Designing a nanobody against a bacterial ferredoxin

The target is ferredoxin from Novispirillum itersonii, possibly a single domain of it: MDREGLPPDGVRPFVFLEEALKPLGLCLRGGFTLTETDGLGEGSLLLVGSVGSALWSVAPQQFRAVDDPLDDWTRRVIDPLAARCGARVLYPFAGPPFYPFQHWLRRALGLHPSPTGLLMDPVYGLWHALRAALILPVPWSEPPPAAHPSPCETCEDKPCLSVCPVQAITPAGPQPHRCAAELTGLDRGRCVPQGCLARQACPVGRTDRYPTAQQAFHQRAFLRLIS

The starting binder is a nanobody: QVQLQESGGGLVQAGGSLRLSCAASGTNLSGSTNGWYRQAPGKEREFVATIYIKGGTFYADSVKGRFTISRDNAKNTVYLQMNSLKPEDTAVYYCAVRRYLGSDSPDYEYYWGQGTQVTVSS

Structure prediction before any mutation:
């Protein structure tokens, strides 16, 4: 056994992955056993993500001068980990093929959509994101997540529905085309340097809110995607 | 709620043509990236074709030059025209819609239809 760079025989890959991800500002966000309807073969799928600003305390120091530096960084740190544990890696920003990462997170953690469309975490609110999925040749042994009511069911004010300057967040769901028009239009200064006002207005997980610089970074990345 | 309904599958002889349709409700396809995937028995689901928000297209190598994806925004429908069909094109074909949720990179909703069977006989 080689403790310097490889997990010892008999150690579960989840423990190794959790320890390797933590200094990167990343964590496991649950998993499940794959079925035939997933179309990804047999094994388990583990979700890798970040909660709160943990990622932002690490990743920007290692960015390169490329168009998508966070995606670039993600590949550089996850590809070697996947190789070490024999995992197949999928990225939400890669494709085609595209994969249903939001459905996977709902399945893994039992989360529910918020009116913004982002999944509501009872601890982190809307301040979390997925960066990768790992497929391992071992079964997922954790019990299914307990049913949790969404914090949105008891949110009386629902400020996310009223603060967007282009009403992109509605009771019938998010209207991404309205947001895209704002970001690409002549008056696009409202959301790019500040981040999403509707996401910021959510009362859940305020201590985990992304810093303004991180929010602006994501807005600029989205603008490049839709331009 | 987003719903996708595929149609246009069936049995066709090798060298023939089929046109698949995917009608969407609960979302506007012009604001999303749309695609076709297929799955043969015992195999993983594979990518076939995509049409991006701005109308650009991309194809799997195995279908390039034979298949054409298109979108009719007025009918909220995406199509897959399949020409010069081969027995290896036999699969269940799935329509997919990938919709951006906002700016956190990348948060997407992703929906599949129920699938339509395409069978190509030699």
């Amino acid at each position: 056994m080689d403790r310097e760079g490889l997990p010892p025989d008999g150690v579960r890959p989840f423990v190794f992955l959790e320890e390797a991800l933590k200094p990167l500002g990343l964590c496991l966000r649950g998993g499940f056993t794959l079925t035939e309807t997933d179309g990804l073969g047999e094994g388990s799928l583990l979700l890798v993500g970040s909660v709160g600003s943990a990622l932002w305390s690490v990743a920007p120091q290692q960015f390169r001068a490329v168009d998508d530096p966070l995606d670039d960084w993600t590949r550089r740190v996850i590809d070697p980990l996947a190789a070490r544990c024999g995992a197949r890696v999928l990225y939400p920003f890669a494709g085609p093929p595209f994969y249903p990462f939001q459905h996977w997170l709902r399945r893994a953690l039992g989360l529910h959509p918020s009116p913004t469309g982002l999944l509501m975490d009872p601890v982190y609110g809307l301040w979390h994101a997925l960066r990768a999925a790992l497929i391992l040749p071992v079964p997922w042994s954790e019990p299914p997540p307990a049913a949790h009511p969404s914090p949105c069911e008891t949110c009386e004010d629902k400020p996310c529905l009223s603060v967007c300057p282009v009403q992109a967040i509605t009771p019938a769901g998010p209207q991404p085309h309205r947001c895209a028009a704002e970001l690409t239009g002549l008056d696009r200064g409202r959301c790019v340097p500040q981040g999403c006002l509707a996401r910021q207005a959510c009362p859940v997980g305020r201590t985990d809110r992304y810093p303004t610089a991180q929010q602006a970074f994501h807005q600029r990345a989205f603008l490049r995607l839709i331009s | 709620q987003v719903q996708l309904q595929e149609s246009g599958g069936g049995l066709v002889q090798a060298g023939g043509s089929l046109r698949l349709s995917c009608a969407a409700s609960g979302t506007n396809l012009s604001g999303s990236t749309n695609g076709w995937y297929r799955q043969a028995p015992g195999k993983e689901r594979e990518f076939v074709a995509t049409i991006y928000i701005k109308g650009g297209t991309f194809y799997a190598d195995s279908v390039k030059g034979r298949f054409t994806i298109s979108r009719d925004n007025a009918k909220n429908t995406v199509y897959l025209q399949m020409n010069s069909l081969k027995p290896e094109d036999t699969a269940v074909y799935y329509c997919a819609v990938r919709r951006y949720l906002g700016s956190d990179s990348p948060d997407y909703e992703y929906y599949w239809g129920q699938g339509t069977q395409v069978t190509v006989s030699s």

Residues are numbered sequentially along each chain, not by an antibody scheme. All structures and binding changes come from a computational model that scores predicted interfaces, and none is measured.

The site includes a proline-rich, aromatic target loop running from Pro92 to Pro100. The binder's framework residues Tyr37, Phe47 and Phe58 lie against it, as does part of CDR3. CDR3 also reaches target Gly117, Leu118, Arg199 and the helix bearing His218, Phe222 and Leu225. The starting design serves as the current lead until a variant outscores it.

Gly31Phe + Phe58Glu is predicted to improve binding and becomes the current lead. In CDR1, glycine has no steady partner, whereas phenylalanine rests on target His177 and Ala180. Framework position 58 touches target Pro96 with either side chain. Covering extra helical surface is a plausible source of the gain, although the two mutations cannot be separated.

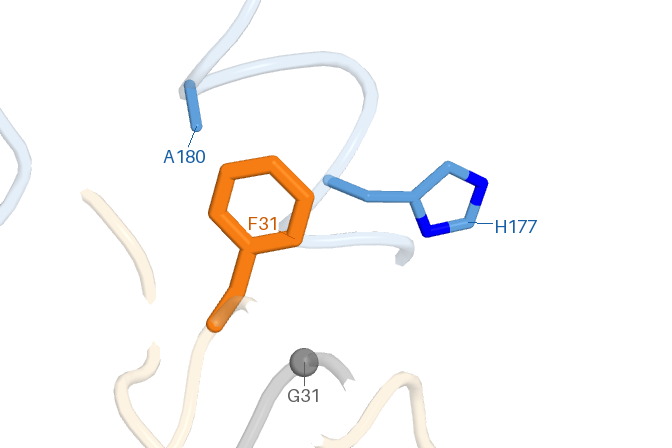
Gly31Phe is shown near target His177 and Ala180, with the old side chain gray, the new one orange and target residues blue. In every panel, a dashed line is a polar contact in that particular model; some don't hold up in repeat predictions, and the text doesn't count them.

Gly102Val + Asp107Phe is inferior to the current lead by the score. Both CDR3 positions originally only graze the target. Valine now meets target Ile169 and Cys179, and phenylalanine meets target Gln102, Ala129 and Leu130, but binder Asp104 loses its hydrogen bond to target Tyr210. The added bulk may shift the loop unfavorably.

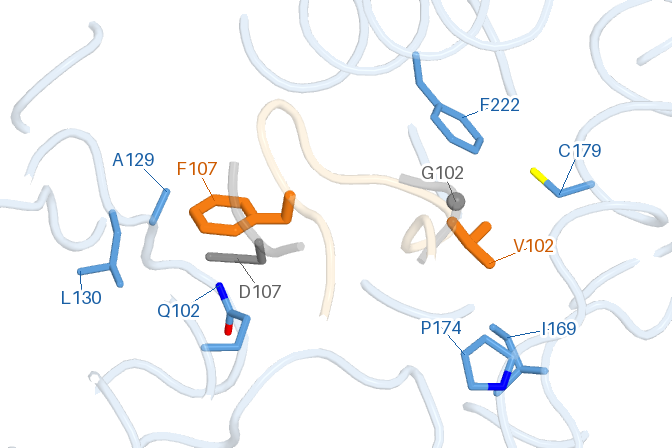
Gly102Val + Asp107Phe is shown with target Gln102, Ala129, Leu130, Ile169 and Cys179.

Asp107Ile + Glu109Thr, also in CDR3, is predicted to impair binding. Isoleucine replaces glancing contacts with packing against target Leu118, and threonine sits more closely on target Gln102. Binder Thr50 leaves target Phe98, but the contacts do not clearly explain the decline.

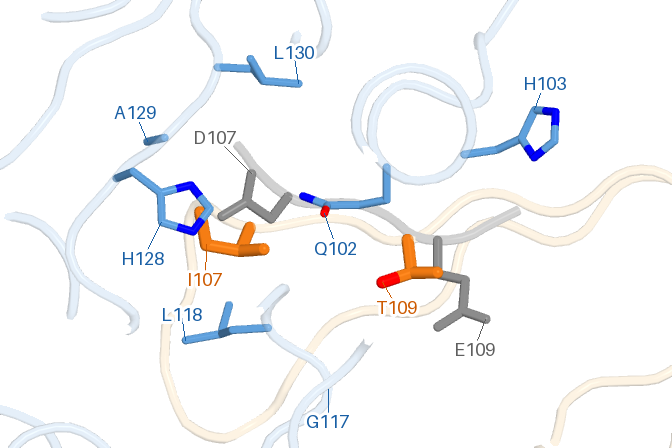
Asp107Ile + Glu109Thr appears with target Gln102, Leu118 and their neighbors.

Arg98Trp + Tyr100Phe is predicted to be strongly deleterious. In the current lead, these CDR3 residues touch target Phe98 and the target Phe222/Leu225 pair, respectively. The variant cannot be placed reliably on the target, so its new contacts are unknown. Tryptophan may simply be too bulky here.

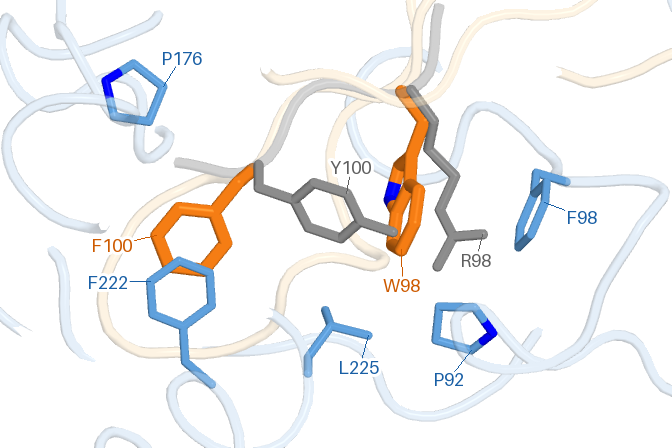
Arg98Trp + Tyr100Phe is drawn with target Phe98, Phe222 and Leu225.

By the score, Tyr52Arg + Arg98Gln is inferior. Both positions stay against target Phe98, and the new CDR2 arginine adds a hydrogen bond to the backbone of target Gly95. That bond may not repay the loss of an aromatic ring beside this nonpolar loop.

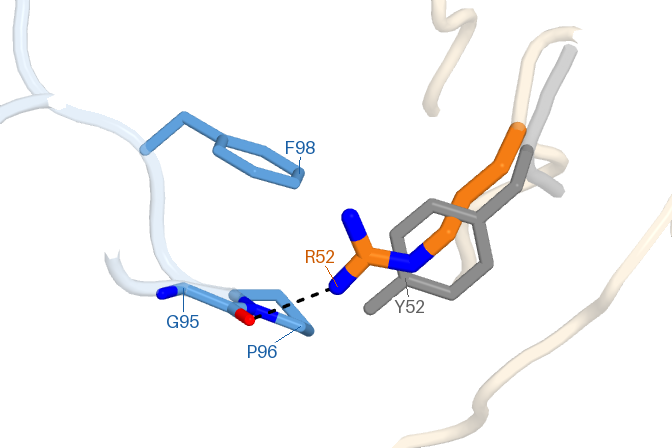
Tyr52Arg is shown beside target Gly95, Pro96 and Phe98.

Phe31Gly + Tyr100Phe is predicted to impair binding. Restoring glycine removes the contacts with target His177 and Ala180, while phenylalanine keeps tyrosine's contacts with target Phe222 and Leu225. This supports a role for binder Phe31, though the missing tyrosine hydroxyl could also matter.

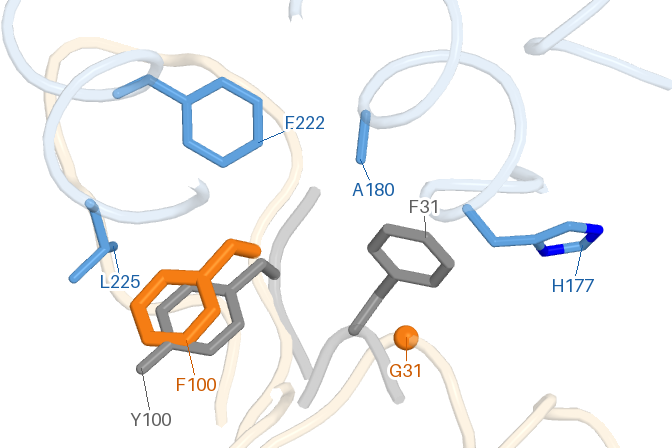
Phe31Gly + Tyr100Phe appears with target His177, Ala180, Phe222 and Leu225.

Gly102Val + Ser103Arg is predicted to be deleterious. Two small CDR3 residues that skim the surface give way to a valine on target Cys196 and an arginine on target Phe222. Both variants containing Val102 score lower, suggesting that the loop benefits from glycine's flexibility. A positive charge may also be unwelcome near target Arg199.

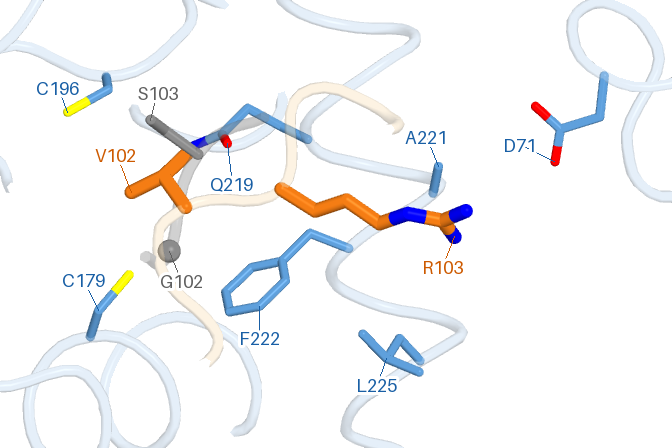
Gly102Val + Ser103Arg is drawn with target Cys196, Gln219 and Phe222.

For Tyr100Asp + Leu101His, the prediction is impaired binding. Aspartate retains target Leu225 but loses Phe222. Histidine gives up leucine's place on target Gly117 and Leu118 and only brushes Phe222. Polar side chains seem poorly matched to these hydrophobic patches.

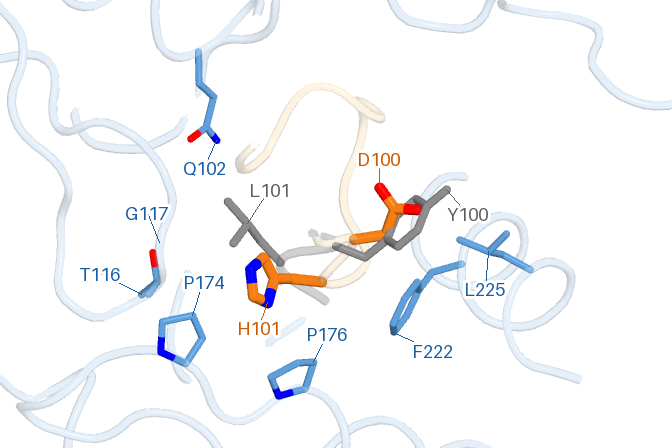
Tyr100Asp + Leu101His is shown with target Gly117, Phe222 and Leu225.

Thr50Tyr + Tyr108His is inferior by the score. In CDR2, the larger residue adds target Pro96 to its contact with Phe98, but binder Thr33 and Tyr52 both lose that phenylalanine, perhaps through crowding. CDR3 position 108 makes only faint contact before and after.

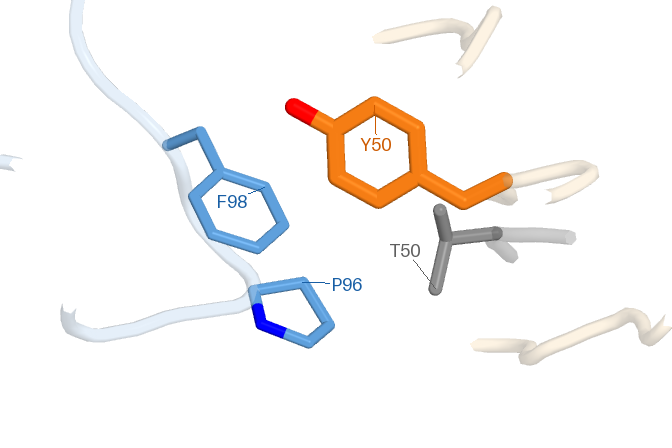
Thr50Tyr appears beside target Pro96 and Phe98.

Pro106Ile + Tyr110Leu is predicted to be beneficial, and both CDR3 mutations enter the current lead. Proline hardly reaches the target, whereas isoleucine settles against target Pro92, Phe93 and Arg131, a plausible fit for a branched hydrophobic group. Leucine preserves tyrosine's packing on target Phe98, Tyr99 and Pro100. Among other shifts, binder Tyr108 gains a hydrogen bond to the backbone of target Tyr99, and binder Asp104 loses its salt bridge to target Arg199.

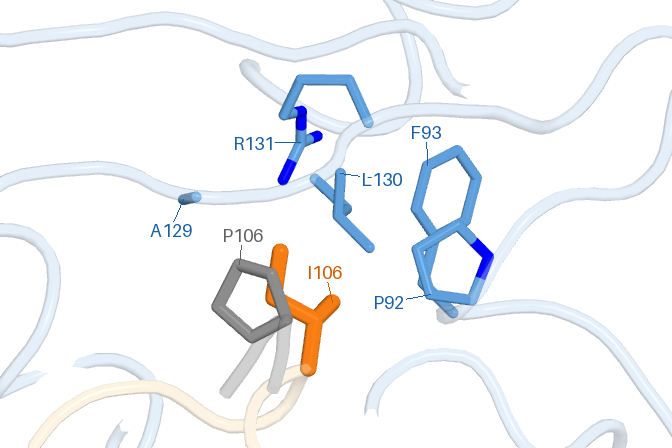
Pro106Ile is drawn with target Pro92, Phe93 and Arg131.

Leu101Phe + Leu110Gln is predicted to impair binding. Phenylalanine keeps target Gly117 but trades Leu118 for Pro174, and neighboring binder Tyr100 loses target Phe222. Glutamine retains leucine's contacts and adds a hydrogen bond to the backbone of target Phe98. The disturbed hydrophobic packing may outweigh the polar gains.

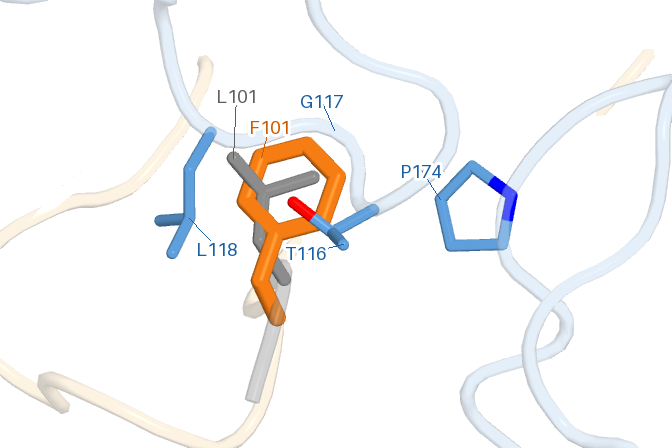
Leu101Phe is shown with target Gly117, Leu118 and Pro174.

The variant Tyr52Lys + Ser103Ile is inferior by the score. Lysine loses tyrosine's light contact with target Gly95, Pro96 and Phe98. Isoleucine exchanges serine's hydrogen bond to target Arg199 for packing on Leu118, Cys196 and Arg199. Either mutation could be responsible.

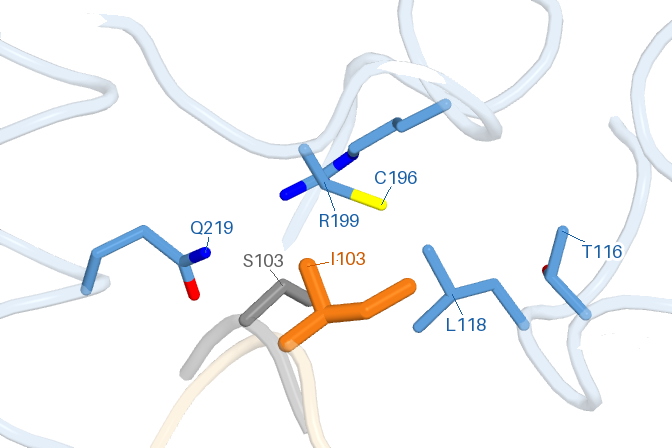
Ser103Ile appears with target Leu118, Cys196 and Arg199.

Tyr100Phe + Leu101Arg is predicted to impair binding severely. Arginine keeps target Gly117 and Leu118, reaches Gln102 and bonds to the Gly117 backbone. However, binder position 100 loses target Phe222, binder Ser103 loses its bond to target Arg199, and binder Asp104 stops packing on target His218. Accommodating a long, charged side chain may displace this whole stretch of CDR3.

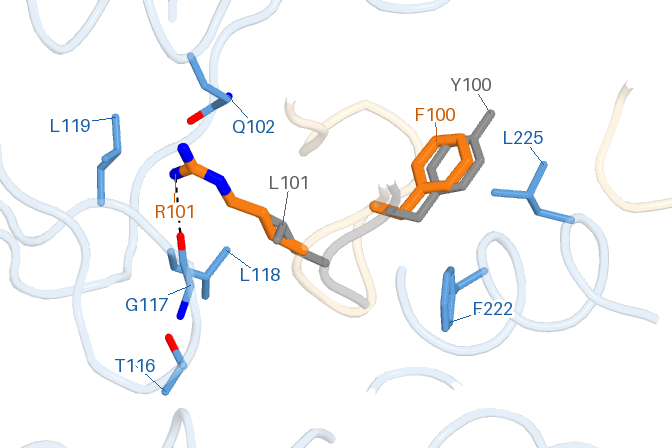
Tyr100Phe + Leu101Arg is drawn with target Gly117, Leu118, Phe222 and Leu225.

Thr50Ser + Arg98Ile is predicted to be roughly neutral and is not retained. The two positions keep their respective partners, target Pro96 and Phe98. Binder position 98 therefore appears not to need a positive charge.

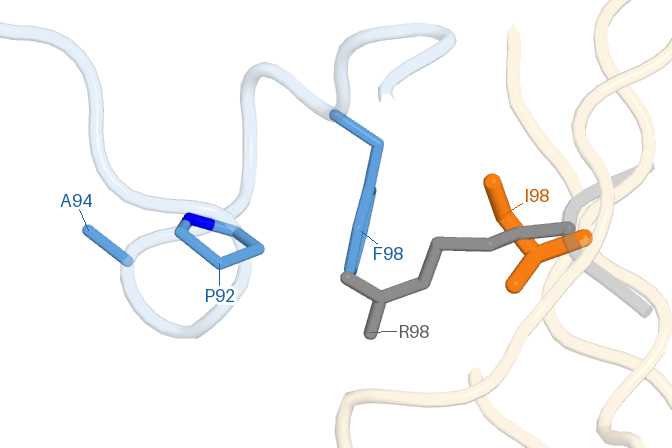
Arg98Ile is shown near target Pro92, Ala94 and Phe98.

Tyr108Leu + Glu109Thr is far inferior by the score. Tyrosine lies on target Pro92 and bonds to the backbone of target Tyr99, and leucine does neither. Threonine gains a hydrogen bond to target Gln102 where glutamate has no steady partner. Losing the tyrosine is the likelier cause, though both variants containing Thr109 score lower.

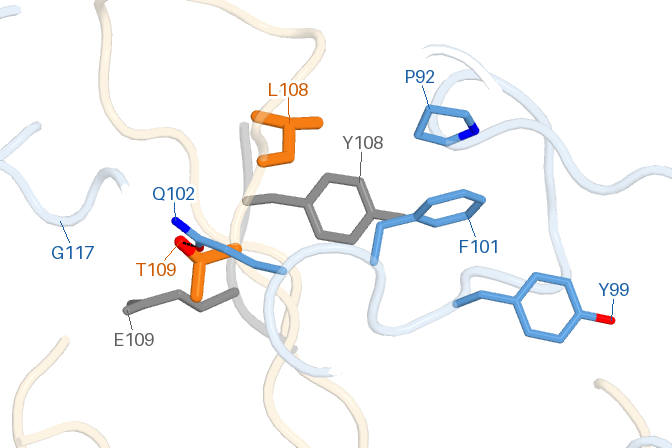
Tyr108Leu + Glu109Thr appears with target Pro92, Tyr99 and Gln102.

Ile106Val + Asp107Val leaves predicted binding about unchanged, so the current lead stands. Binder Val106 keeps target Pro92 and Phe93 but loses Arg131, while binder Val107 adds target Gln102 to its Leu118 contact. Gains and losses may cancel.

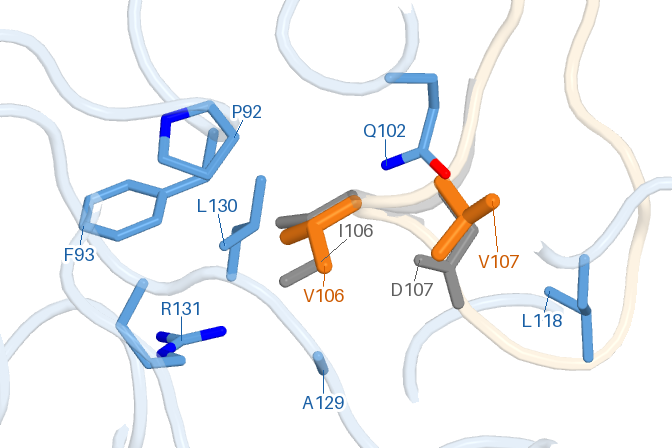
Ile106Val + Asp107Val is drawn with target Pro92, Phe93, Gln102, Leu118 and Arg131.

Arg98Val + Ser103Phe is superior by the score and becomes the current lead. Valine stays on target Phe98. Phenylalanine gives up serine's hydrogen bond and spreads across target Thr116, Leu118, Cys196 and Arg199. Elsewhere, binder Glu44 gains a salt bridge to target Arg88, and binder Tyr108 loses its bond to target Tyr99. The broad ring plausibly covers this patch well, but neither mutation is tested alone.

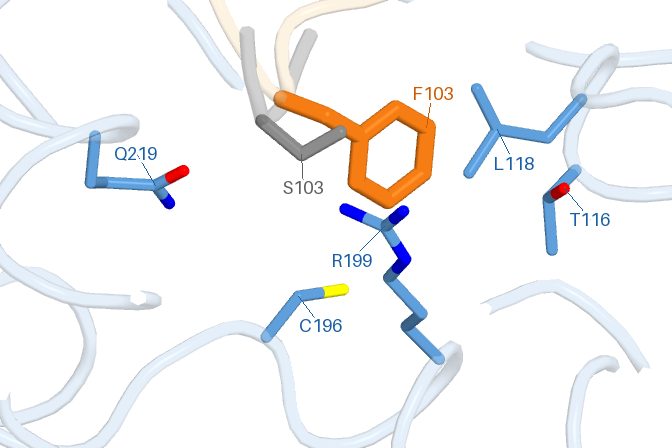
Ser103Phe is shown with target Thr116, Leu118, Cys196 and Arg199.

The best design overall carries Gly31Phe + Phe58Glu + Arg98Val + Ser103Phe + Pro106Ile + Tyr110Leu. It is far superior to the start by the score, and its interface is predicted with confidence.

Its sequence is: QVQLQESGGGLVQAGGSLRLSCAASGTNLSFSTNGWYRQAPGKEREFVATIYIKGGTEYADSVKGRFTISRDNAKNTVYLQMNSLKPEDTAVYYCAVVRYLGFDSIDYELYWGQGTQVTVSS

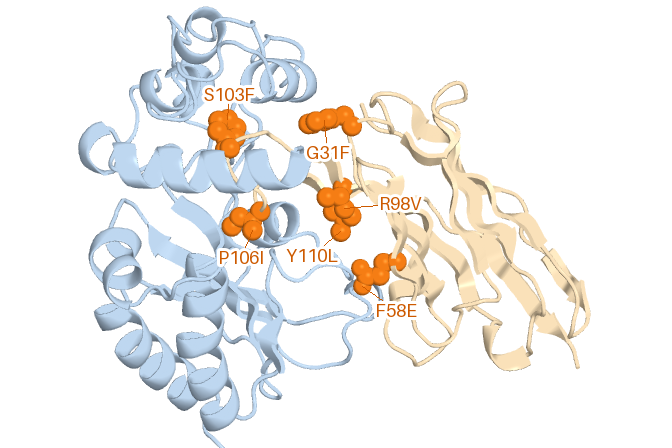
The final complex shows the target in pale blue and the binder in pale orange, with side chains that differ from the start as orange spheres.

The predictions favor a binder that covers this target's nonpolar patches while retaining hydrogen bonds to its backbone. In the best design, binder Tyr37 and Phe47 hold the proline-rich loop, and binder Tyr108 bonds to the backbone of target Pro92. The favored combinations place phenylalanine at binder position 31, against target His177 and Ala180, and at 103, against target Leu118 and Cys196. Branched hydrophobic residues suit binder positions 98 and 106, and leucine suffices at 110.

The predictions also favor keeping binder Tyr52, Tyr100, Leu101, Gly102 and Tyr108. They argue against charge at binder positions 52, 100, 101 and 103, very bulky residues at 50 and 98, and new contacts that cost a neighbor its packing. Because every variant carries two mutations, these preferences for single positions remain inferences.